The target is a hemerythrin-like domain-containing protein from Phyllobacteriaceae.

Target sequence: MRRAHGFKLDMCHALERIADNLPDNIDRVECLRIANILAPSIRQIHVCEENDIFTAYAAALAVSADADMETLRRLKAEHVEDQCFADEVTETLLGIGHGRAIDNAEAVGFMLRGFFETMRRHVAFERAHILPVLDR

Starting minibinder sequence: SSVTTELVREVDRLLEEMKNNLGADILIEQLYILMYKYLKTGDEEIQEALREVIAEARELIAQ

Folding the sequences together gives this model.
Amino acid sequence: MRRAHGFKLDMCHALERIADNLPDNIDRVECLRIANILAPSIRQIHVCEENDIFTAYAAALAVSADADMETLRRLKAEHVEDQCFADEVTETLLGIGHGRAIDNAEAVGFMLRGFFETMRRHVAFERAHILPVLDR
Amino acid sequence: SSVTTELVREVDRLLEEMKNNLGADILIEQLYILMYKYLKTGDEEIQEALREVIAEARELIAQ
Repeated sequence: MRRAHGFKLDMCHALERIADNLPDNIDRVECLRIANILAPSIRQIHVCEENDIFTAYAAALAVSADADMETLRRLKAEHVEDQCFADEVTETLLGIGHGRAIDNAEAVGFMLRGFFETMRRHVAFERAHILPVLDR
Repeated sequence: SSVTTELVREVDRLLEEMKNNLGADILIEQLYILMYKYLKTGDEEIQEALREVIAEARELIAQ
């Protein structure tokens, strides 16, 4: 789980650099690199988390009256949202990386910032509410 | 357009006001996504959805 959070935060940093350099200083090779790995890596991370970590979390909370299924529902919903958002980011970055003109840099900026800010908040949620339970 | 400019300005204001609000995650994500889609397409149905999320964000801030 900590290695997966590191990957996600590294992707957020890379995307932030791209967003900060719009529209004039775009590293198109970096756009292609992220576009090829982002969505598949996030999906693989989420499959592992949902199969292994949800079971461990539910088992750990079975002894506590405070077992919070809403936390698991929120985590699962956030995973779906992040995967869908990663698909949008991937499509945009593929176009940019292959030399397509950026018609609306402001729109691209909202998309990239939306993705990496949301991902950071989701990682923070997992670190605050999932990891402490699993690390017992 | 002036409509687009007003929407961007309002979304930017709301995002800044909510950035430290732990209960605002869904609204923050929705504002980013819908603003992106509206800027890209100009779609009036997306504008309506964006205005609904703006209204919800305003209510949250006013609490």

All structures and changes in binding described here are computed, and none has been checked by measurement.

## Step 1: K19E+L22K+I33L

Binder Lys19 makes a backbone hydrogen bond with target Arg121, which Leu22 only grazes, while Ile33 rests on target Phe85. In the K19E+L22K+I33L variant, predicted recognition of the target is poorer, so the starting design remains the parent sequence. Glu19 and Leu33 preserve the old contacts, but Lys22 finds no partner and binder Asn21 loses its backbone hydrogen bond to Arg121, possibly reflecting a disturbed loop.

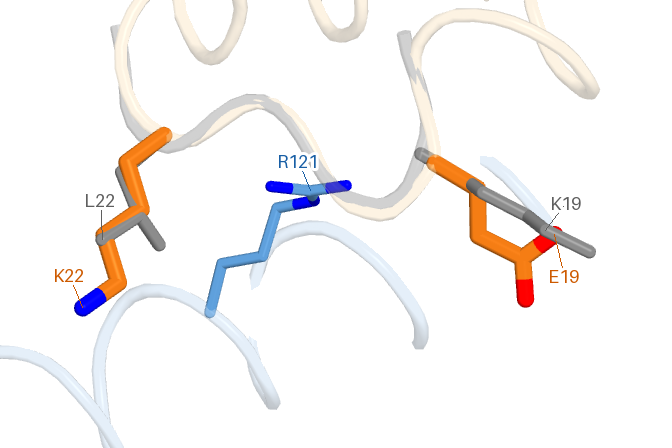
K19E and L22K near target Arg121, with old side chains gray, new ones orange and target residues blue. Throughout, dashed lines are the polar contacts of just the one model drawn; the discussion ignores those that don't recur across predictions.

## Step 2: V11I+E29R+Y32F+I33F

Binder Val11 touches target Phe110, Glu29 lies near like-charged Glu81, Tyr32 covers Phe110, Arg113, Gly114 and Glu117, and Ile33 meets Phe85. This variant is predicted to bind about as tightly as the parent sequence, which is retained. Arg29 forms salt bridges with target Glu78, Glu81 and Asp82, and the other replacements keep their partners. The contacts do not explain why better charge pairing brings no gain.

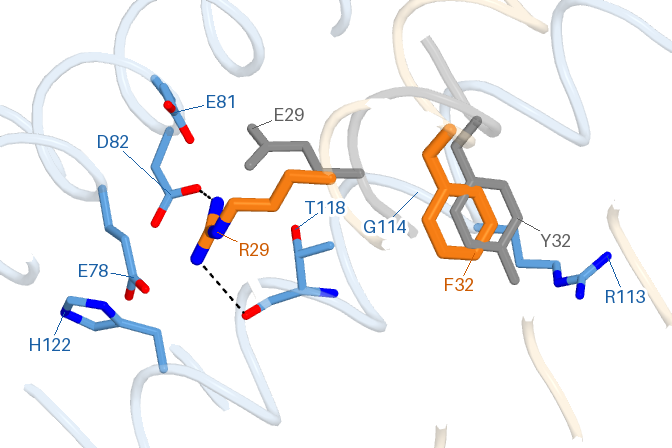
E29R and Y32F with target Glu78, Glu81, Asp82, Arg113 and Gly114.

## Step 3: K19R+N21A+Y36F

Binder Lys19 and Asn21 make backbone hydrogen bonds with target Arg121, and Tyr36 lies against target Ala107 and Met111. K19R+N21A+Y36F leaves predicted binding essentially unchanged and is not adopted. Both bonds disappear, as do the salt bridges of binder Asp25, while Phe36 additionally reaches target Glu88 and Phe110. Broader packing may offset the polar losses.

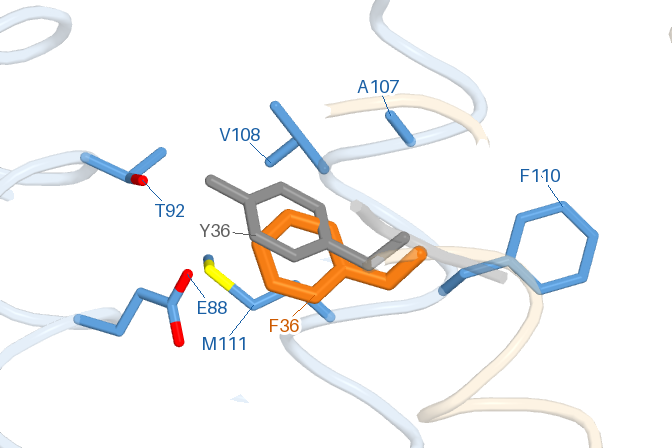
Y36F among target Glu88, Ala107, Phe110 and Met111.

## Step 4: L22G+Y36F+K37Q

Binder Leu22 brushes target Arg121, Tyr36 contacts Ala107 and Met111, and Lys37 has no lasting partner. The model indicates greatly impaired binding for this combination, which is discarded. Phe36 packs as in step 3, Gly22 and Gln37 make no stable contact, and the backbone bonds to Arg121 are lost. Since Phe36 is tolerated in step 3, suspicion falls on its companions, particularly glycine, which may loosen the start of the binder's second helix.

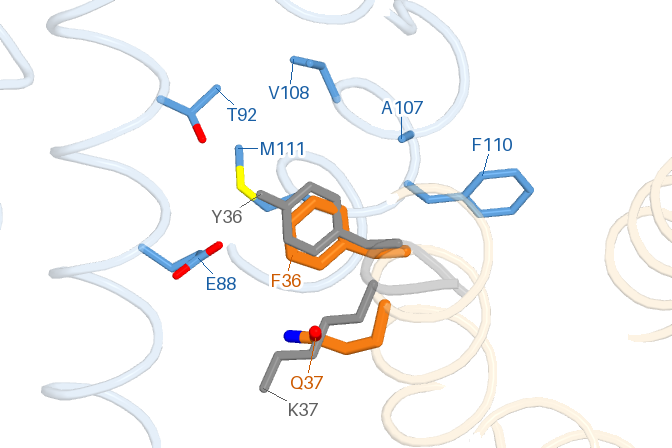
Y36F and K37Q with target Glu88, Ala107, Phe110 and Met111.

## Step 5: T5R+L22E+E29R

Binder Thr5 has no stable contact, Leu22 skims target Arg121, and Glu29 sits against target Glu81 and Thr118. In the T5R+L22E+E29R variant, predicted recognition is better, and it becomes the parent sequence. Arg5 pairs with target Glu106, Glu22 hydrogen-bonds to His129, and Arg29 bridges to Glu78, Glu81 and Asp82. Binder Lys40 also pairs with target Glu88. Charge complementarity probably helps, but Arg29 cannot take sole credit, since it also appears in the neutral step 2.

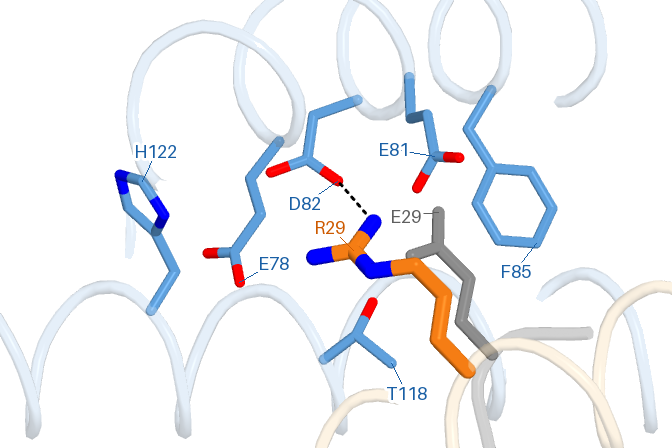
E29R beside target Glu78, Glu81, Asp82 and Thr118.

## Step 6: R5D+L15K+R29Y

Binder Arg5 pairs with target Glu106, Leu15 grazes Phe110, and Arg29 engages the acidic cluster around Glu81. This variant is expected to bind far less tightly than the parent sequence. The binder shifts, the salt bridges of both arginines vanish, and Tyr29 settles on target Thr118 and Arg121. Lys15 approaches target Arg113, so repulsion plausibly compounds the lost attraction.

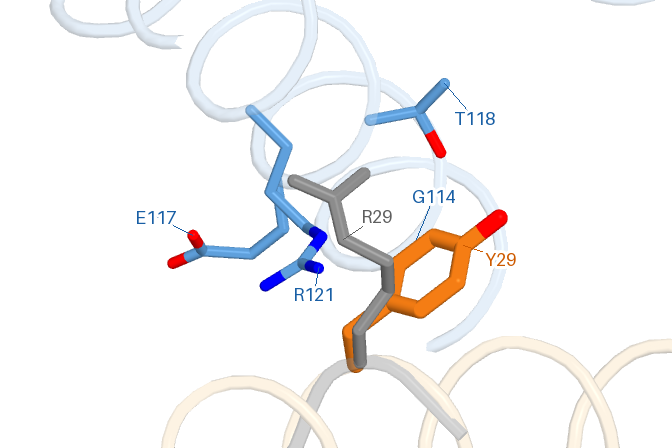
R29Y near target Thr118 and Arg121, with the old binder superimposed on the new pose.

## Step 7: R9E+D12N+N20D

Binder Arg9 and Asn20 have no persistent target contacts, and Asp12 only brushes target Phe110. R9E+D12N+N20D leaves computed binding about the same, and the parent sequence stands. The replacements are equally uninvolved, which suggests that these peripheral positions tolerate changes of charge.

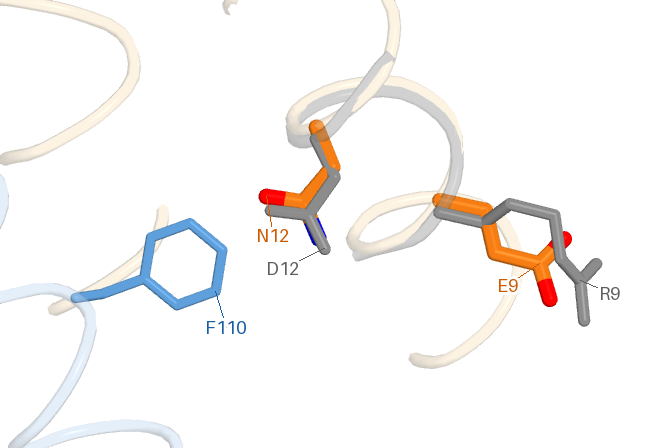
D12N and R9E with target Phe110.

## Step 8: N21D+D25Y+L39H

Binder Asn21 has a backbone bond to target Arg121, and Asp25 forms salt bridges with Arg74 and Arg121. Binder Leu39 lies on target Glu106, Ala107 and Phe110, with a backbone bond to Asn104. Modelling gives severely impaired binding for the triple mutation. Tyr25 hydrogen-bonds to target Arg74 and Glu78, Asp21 disengages, and His39 keeps its packing but loses Asn104. Binder Tyr32 also leaves Phe110, so the damage may be spread along the interface.

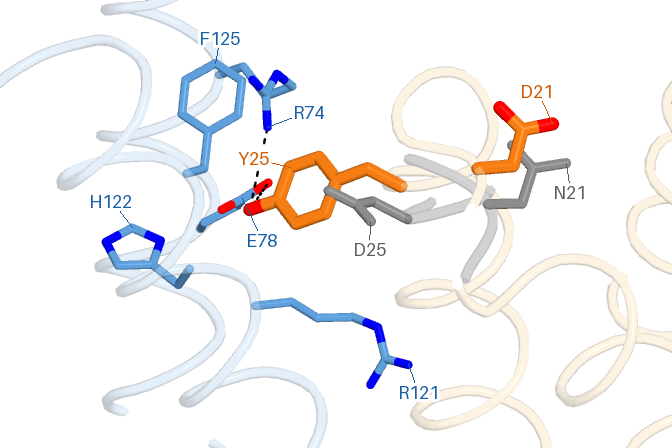
D25Y and N21D with target Arg74, Glu78, Arg121 and Phe125.

## Step 9: V8L+Y36M+K40Y

Binder Val8 touches target Glu106 and Phe110. Tyr36 now hydrogen-bonds to target Glu88 and covers Ala107, Phe110 and Met111, while Lys40 pairs with Glu88. In the V8L+Y36M+K40Y variant, modelled recognition is poorer. Leu8 keeps the same neighbours, but Met36 reaches only target Phe85 and Met111, and Tyr40 trades the salt bridge for contact with Met111. Reduced coverage and the release of Glu88 are plausible causes.

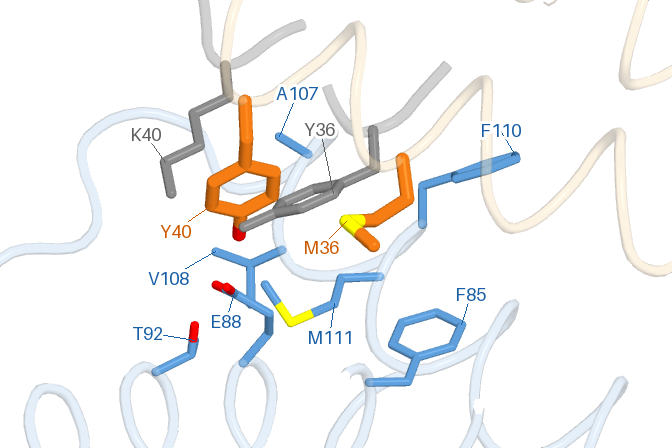
Y36M and K40Y among target Phe85, Glu88, Phe110 and Met111.

## Step 10: N21Q+R29H+Y32N+Y36V

Binder Asn21 bonds to target Arg121, Arg29 holds the acidic cluster, and Tyr32 and Tyr36 both meet target Phe110. This variant is predicted to bind much less tightly than the parent sequence. It cannot be placed reliably on the target, so its contacts are unknown. Removing both aromatic rings along with the arginine probably strips away too much of the binding surface.

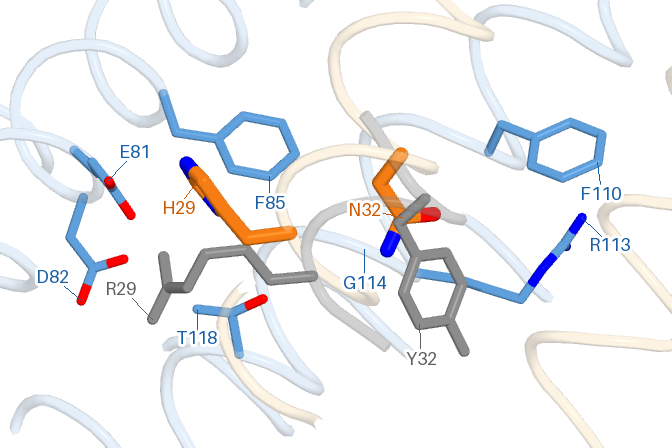
Y32N and R29H with target Glu81, Asp82, Phe110 and Gly114.

## Step 11: R5S+A24Q+M35V

Binder Arg5 pairs with target Glu106, Ala24 skims Arg121, and Met35 leans on Phe110. R5S+A24Q+M35V sharply weakens predicted binding. Ser5 loses the salt bridge, while Gln24 and Val35 keep their predecessors' contacts, which hardly accounts for so large a fall. Valine, being β-branched, may suit the helix and the fit against Phe110 less well than methionine.

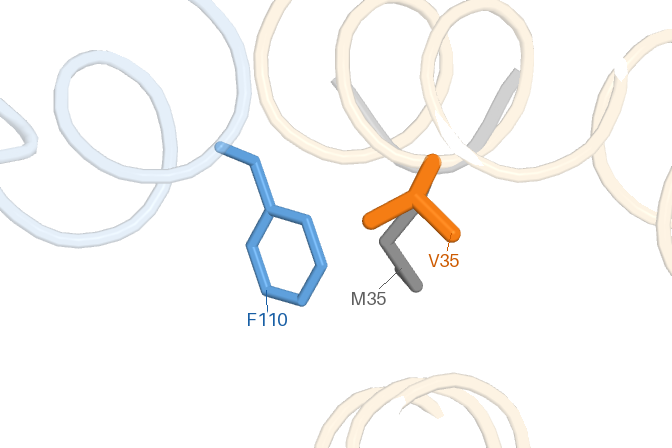
M35V against target Phe110.

## Step 12: D12Y+R29K+M35G

Binder Asp12 lightly touches target Phe110, Met35 rests against the same ring, and Arg29 bridges to target Glu78, Glu81 and Asp82. The model reports impaired binding for this set. Tyr12 gains packing with Phe110 and a hydrogen bond to target Glu106, but Lys29 misses Glu78, Gly35 scarcely reaches Phe110, and binder Val8 loses its packing. Glycine probably leaves a gap and a less stable helix.

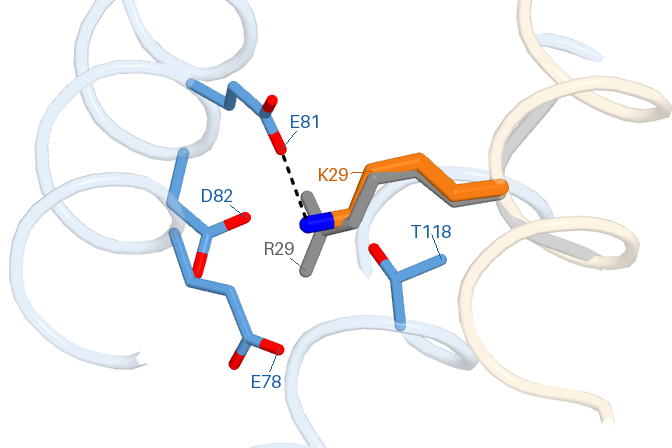
R29K beside target Glu78, Glu81, Asp82 and Thr118.

## Step 13: G23E+R29P+Y36W

Binder Gly23 has no regular partner, Arg29 engages the target's acidic cluster, and Tyr36 spans target Glu88, Ala107, Phe110 and Met111. In the G23E+R29P+Y36W variant, predicted recognition is better, and all three mutations enter the parent sequence. Trp36 extends the packing to target Phe85, Pro29 exchanges salt bridges for contact with Glu117, Thr118 and Arg121, and Glu23 stays free. The larger ring may outweigh the lost polar contacts, including those of binder Arg5, Lys19 and Asn21, although its effect is not isolated.

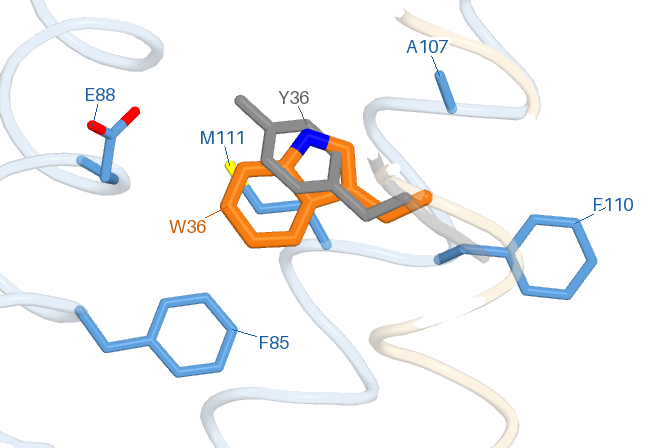
Y36W among target Phe85, Glu88, Ala107, Phe110 and Met111.

## Step 14: D25S+P29R+K40A+E48A

Binder Asp25 pairs with target Arg121, Pro29 lies on Glu117, Thr118 and Arg121, and Lys40 pairs with Glu88. Binder Glu48 makes no lasting contact. This variant is expected to bind more tightly than the parent sequence and replaces it. Ser25 hydrogen-bonds to target Arg74 and Arg121, Arg29 bridges to Glu81 and Asp82, and the alanines make little or no contact. Binder Arg5, Lys19 and Asn21 recover their bonds. Replacing proline may both relax the helix and restore charge pairing.

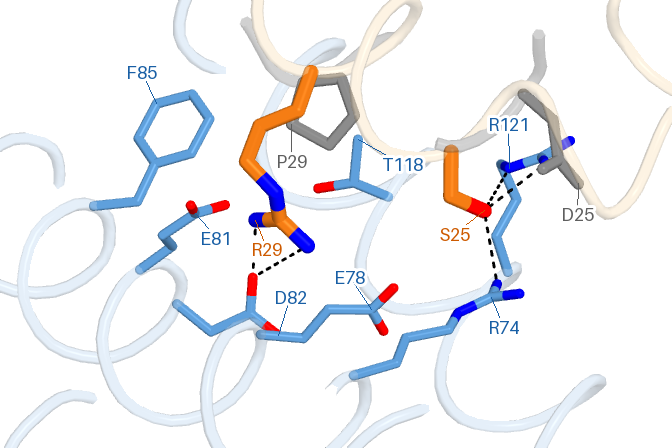
P29R and D25S with target Arg74, Glu81, Asp82 and Arg121, the old binder superimposed on the new pose.

## Step 15: K19W+R29N+Y32Q

Binder Lys19 has a backbone bond to target Arg121, Arg29 pairs with Glu81 and Asp82, and Tyr32 covers the surface around Gly114. K19W+R29N+Y32Q greatly weakens computed binding. No trustworthy arrangement of the complex emerges. As in step 10, Arg29 and the ring at position 32 go together, suggesting that their joint loss is poorly tolerated.

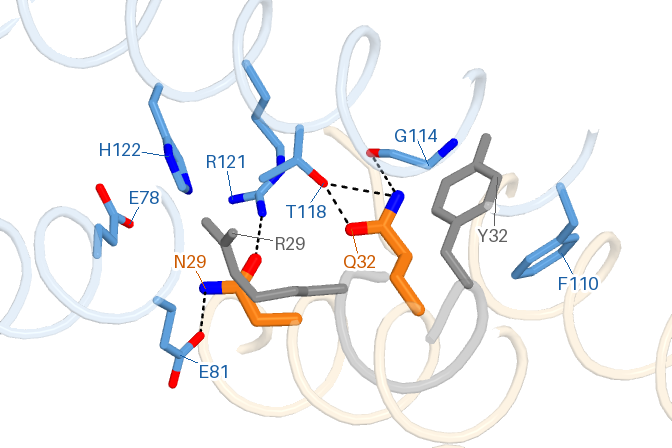
Y32Q and R29N with target Glu81, Phe110, Gly114 and Thr118.

## Step 16: R5H+N21Q+M35I+W36N

Binder Arg5 pairs with target Glu106, Asn21 bonds to Arg121, Met35 touches Phe110, and Trp36 spans the patch between Phe85 and Phe110. The model returns strongly impaired binding, and the parent sequence is kept. His5 and Gln21 lose those bonds, while Ile35 still meets Phe110. Asn36 hydrogen-bonds to the target backbone at Phe110 and Met111 but packs against only Phe85 and Met111, probably a poor exchange for a broad aromatic face.

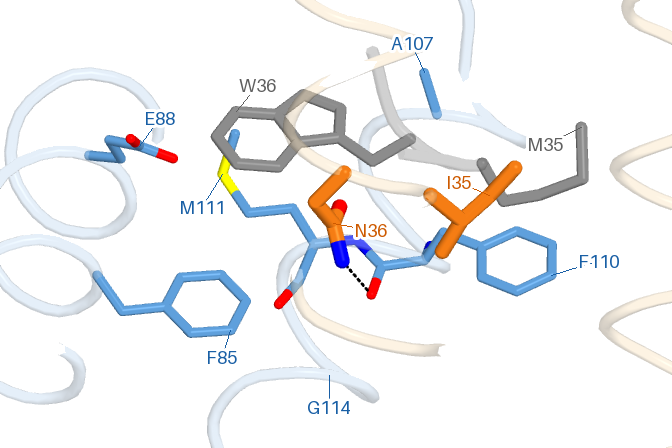
W36N and M35I among target Phe85, Glu88, Phe110 and Met111.

## The resulting design

The best design comes from step 14 and is predicted to bind far better than the start. It carries T5R+L22E+G23E+D25S+E29R+Y36W+K40A+E48A.

Final sequence: SSVTRELVREVDRLLEEMKNNEEASILIRQLYILMWKYLATGDEEIQAALREVIAEARELIAQ

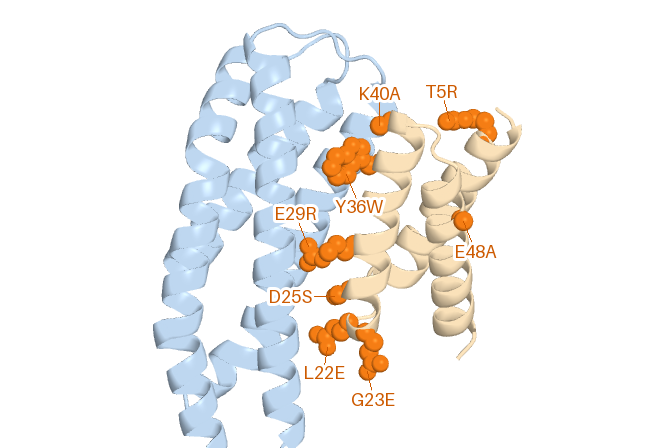
The final complex, with the target pale blue, the binder pale orange and side chains that differ from the start as orange spheres.

Because every step combines mutations, preferences at single positions are inferences. The predictions favor a binder helix that covers target Phe85, Phe110 and Met111 with large side chains: an aromatic ring at 32, tryptophan at 36, and hydrophobic Ile33, Met35 and Leu39, supported by Val8 from the first helix.

Around this core, they favor arginine at 29 facing target Glu81 and Asp82, arginine at 5 facing Glu106, glutamate at 22 near His129, and a small polar residue at 25 between Arg74 and Arg121. Backbone bonds from binder positions 19 and 21 to Arg121 complete the site, although these and individual salt bridges can be traded for other contacts. The predictions disfavor combinations that remove the rings at 32 or 36, put glycine at 22, place glycine or a β-branched residue at 35, or bring positive charge close to target Arg113.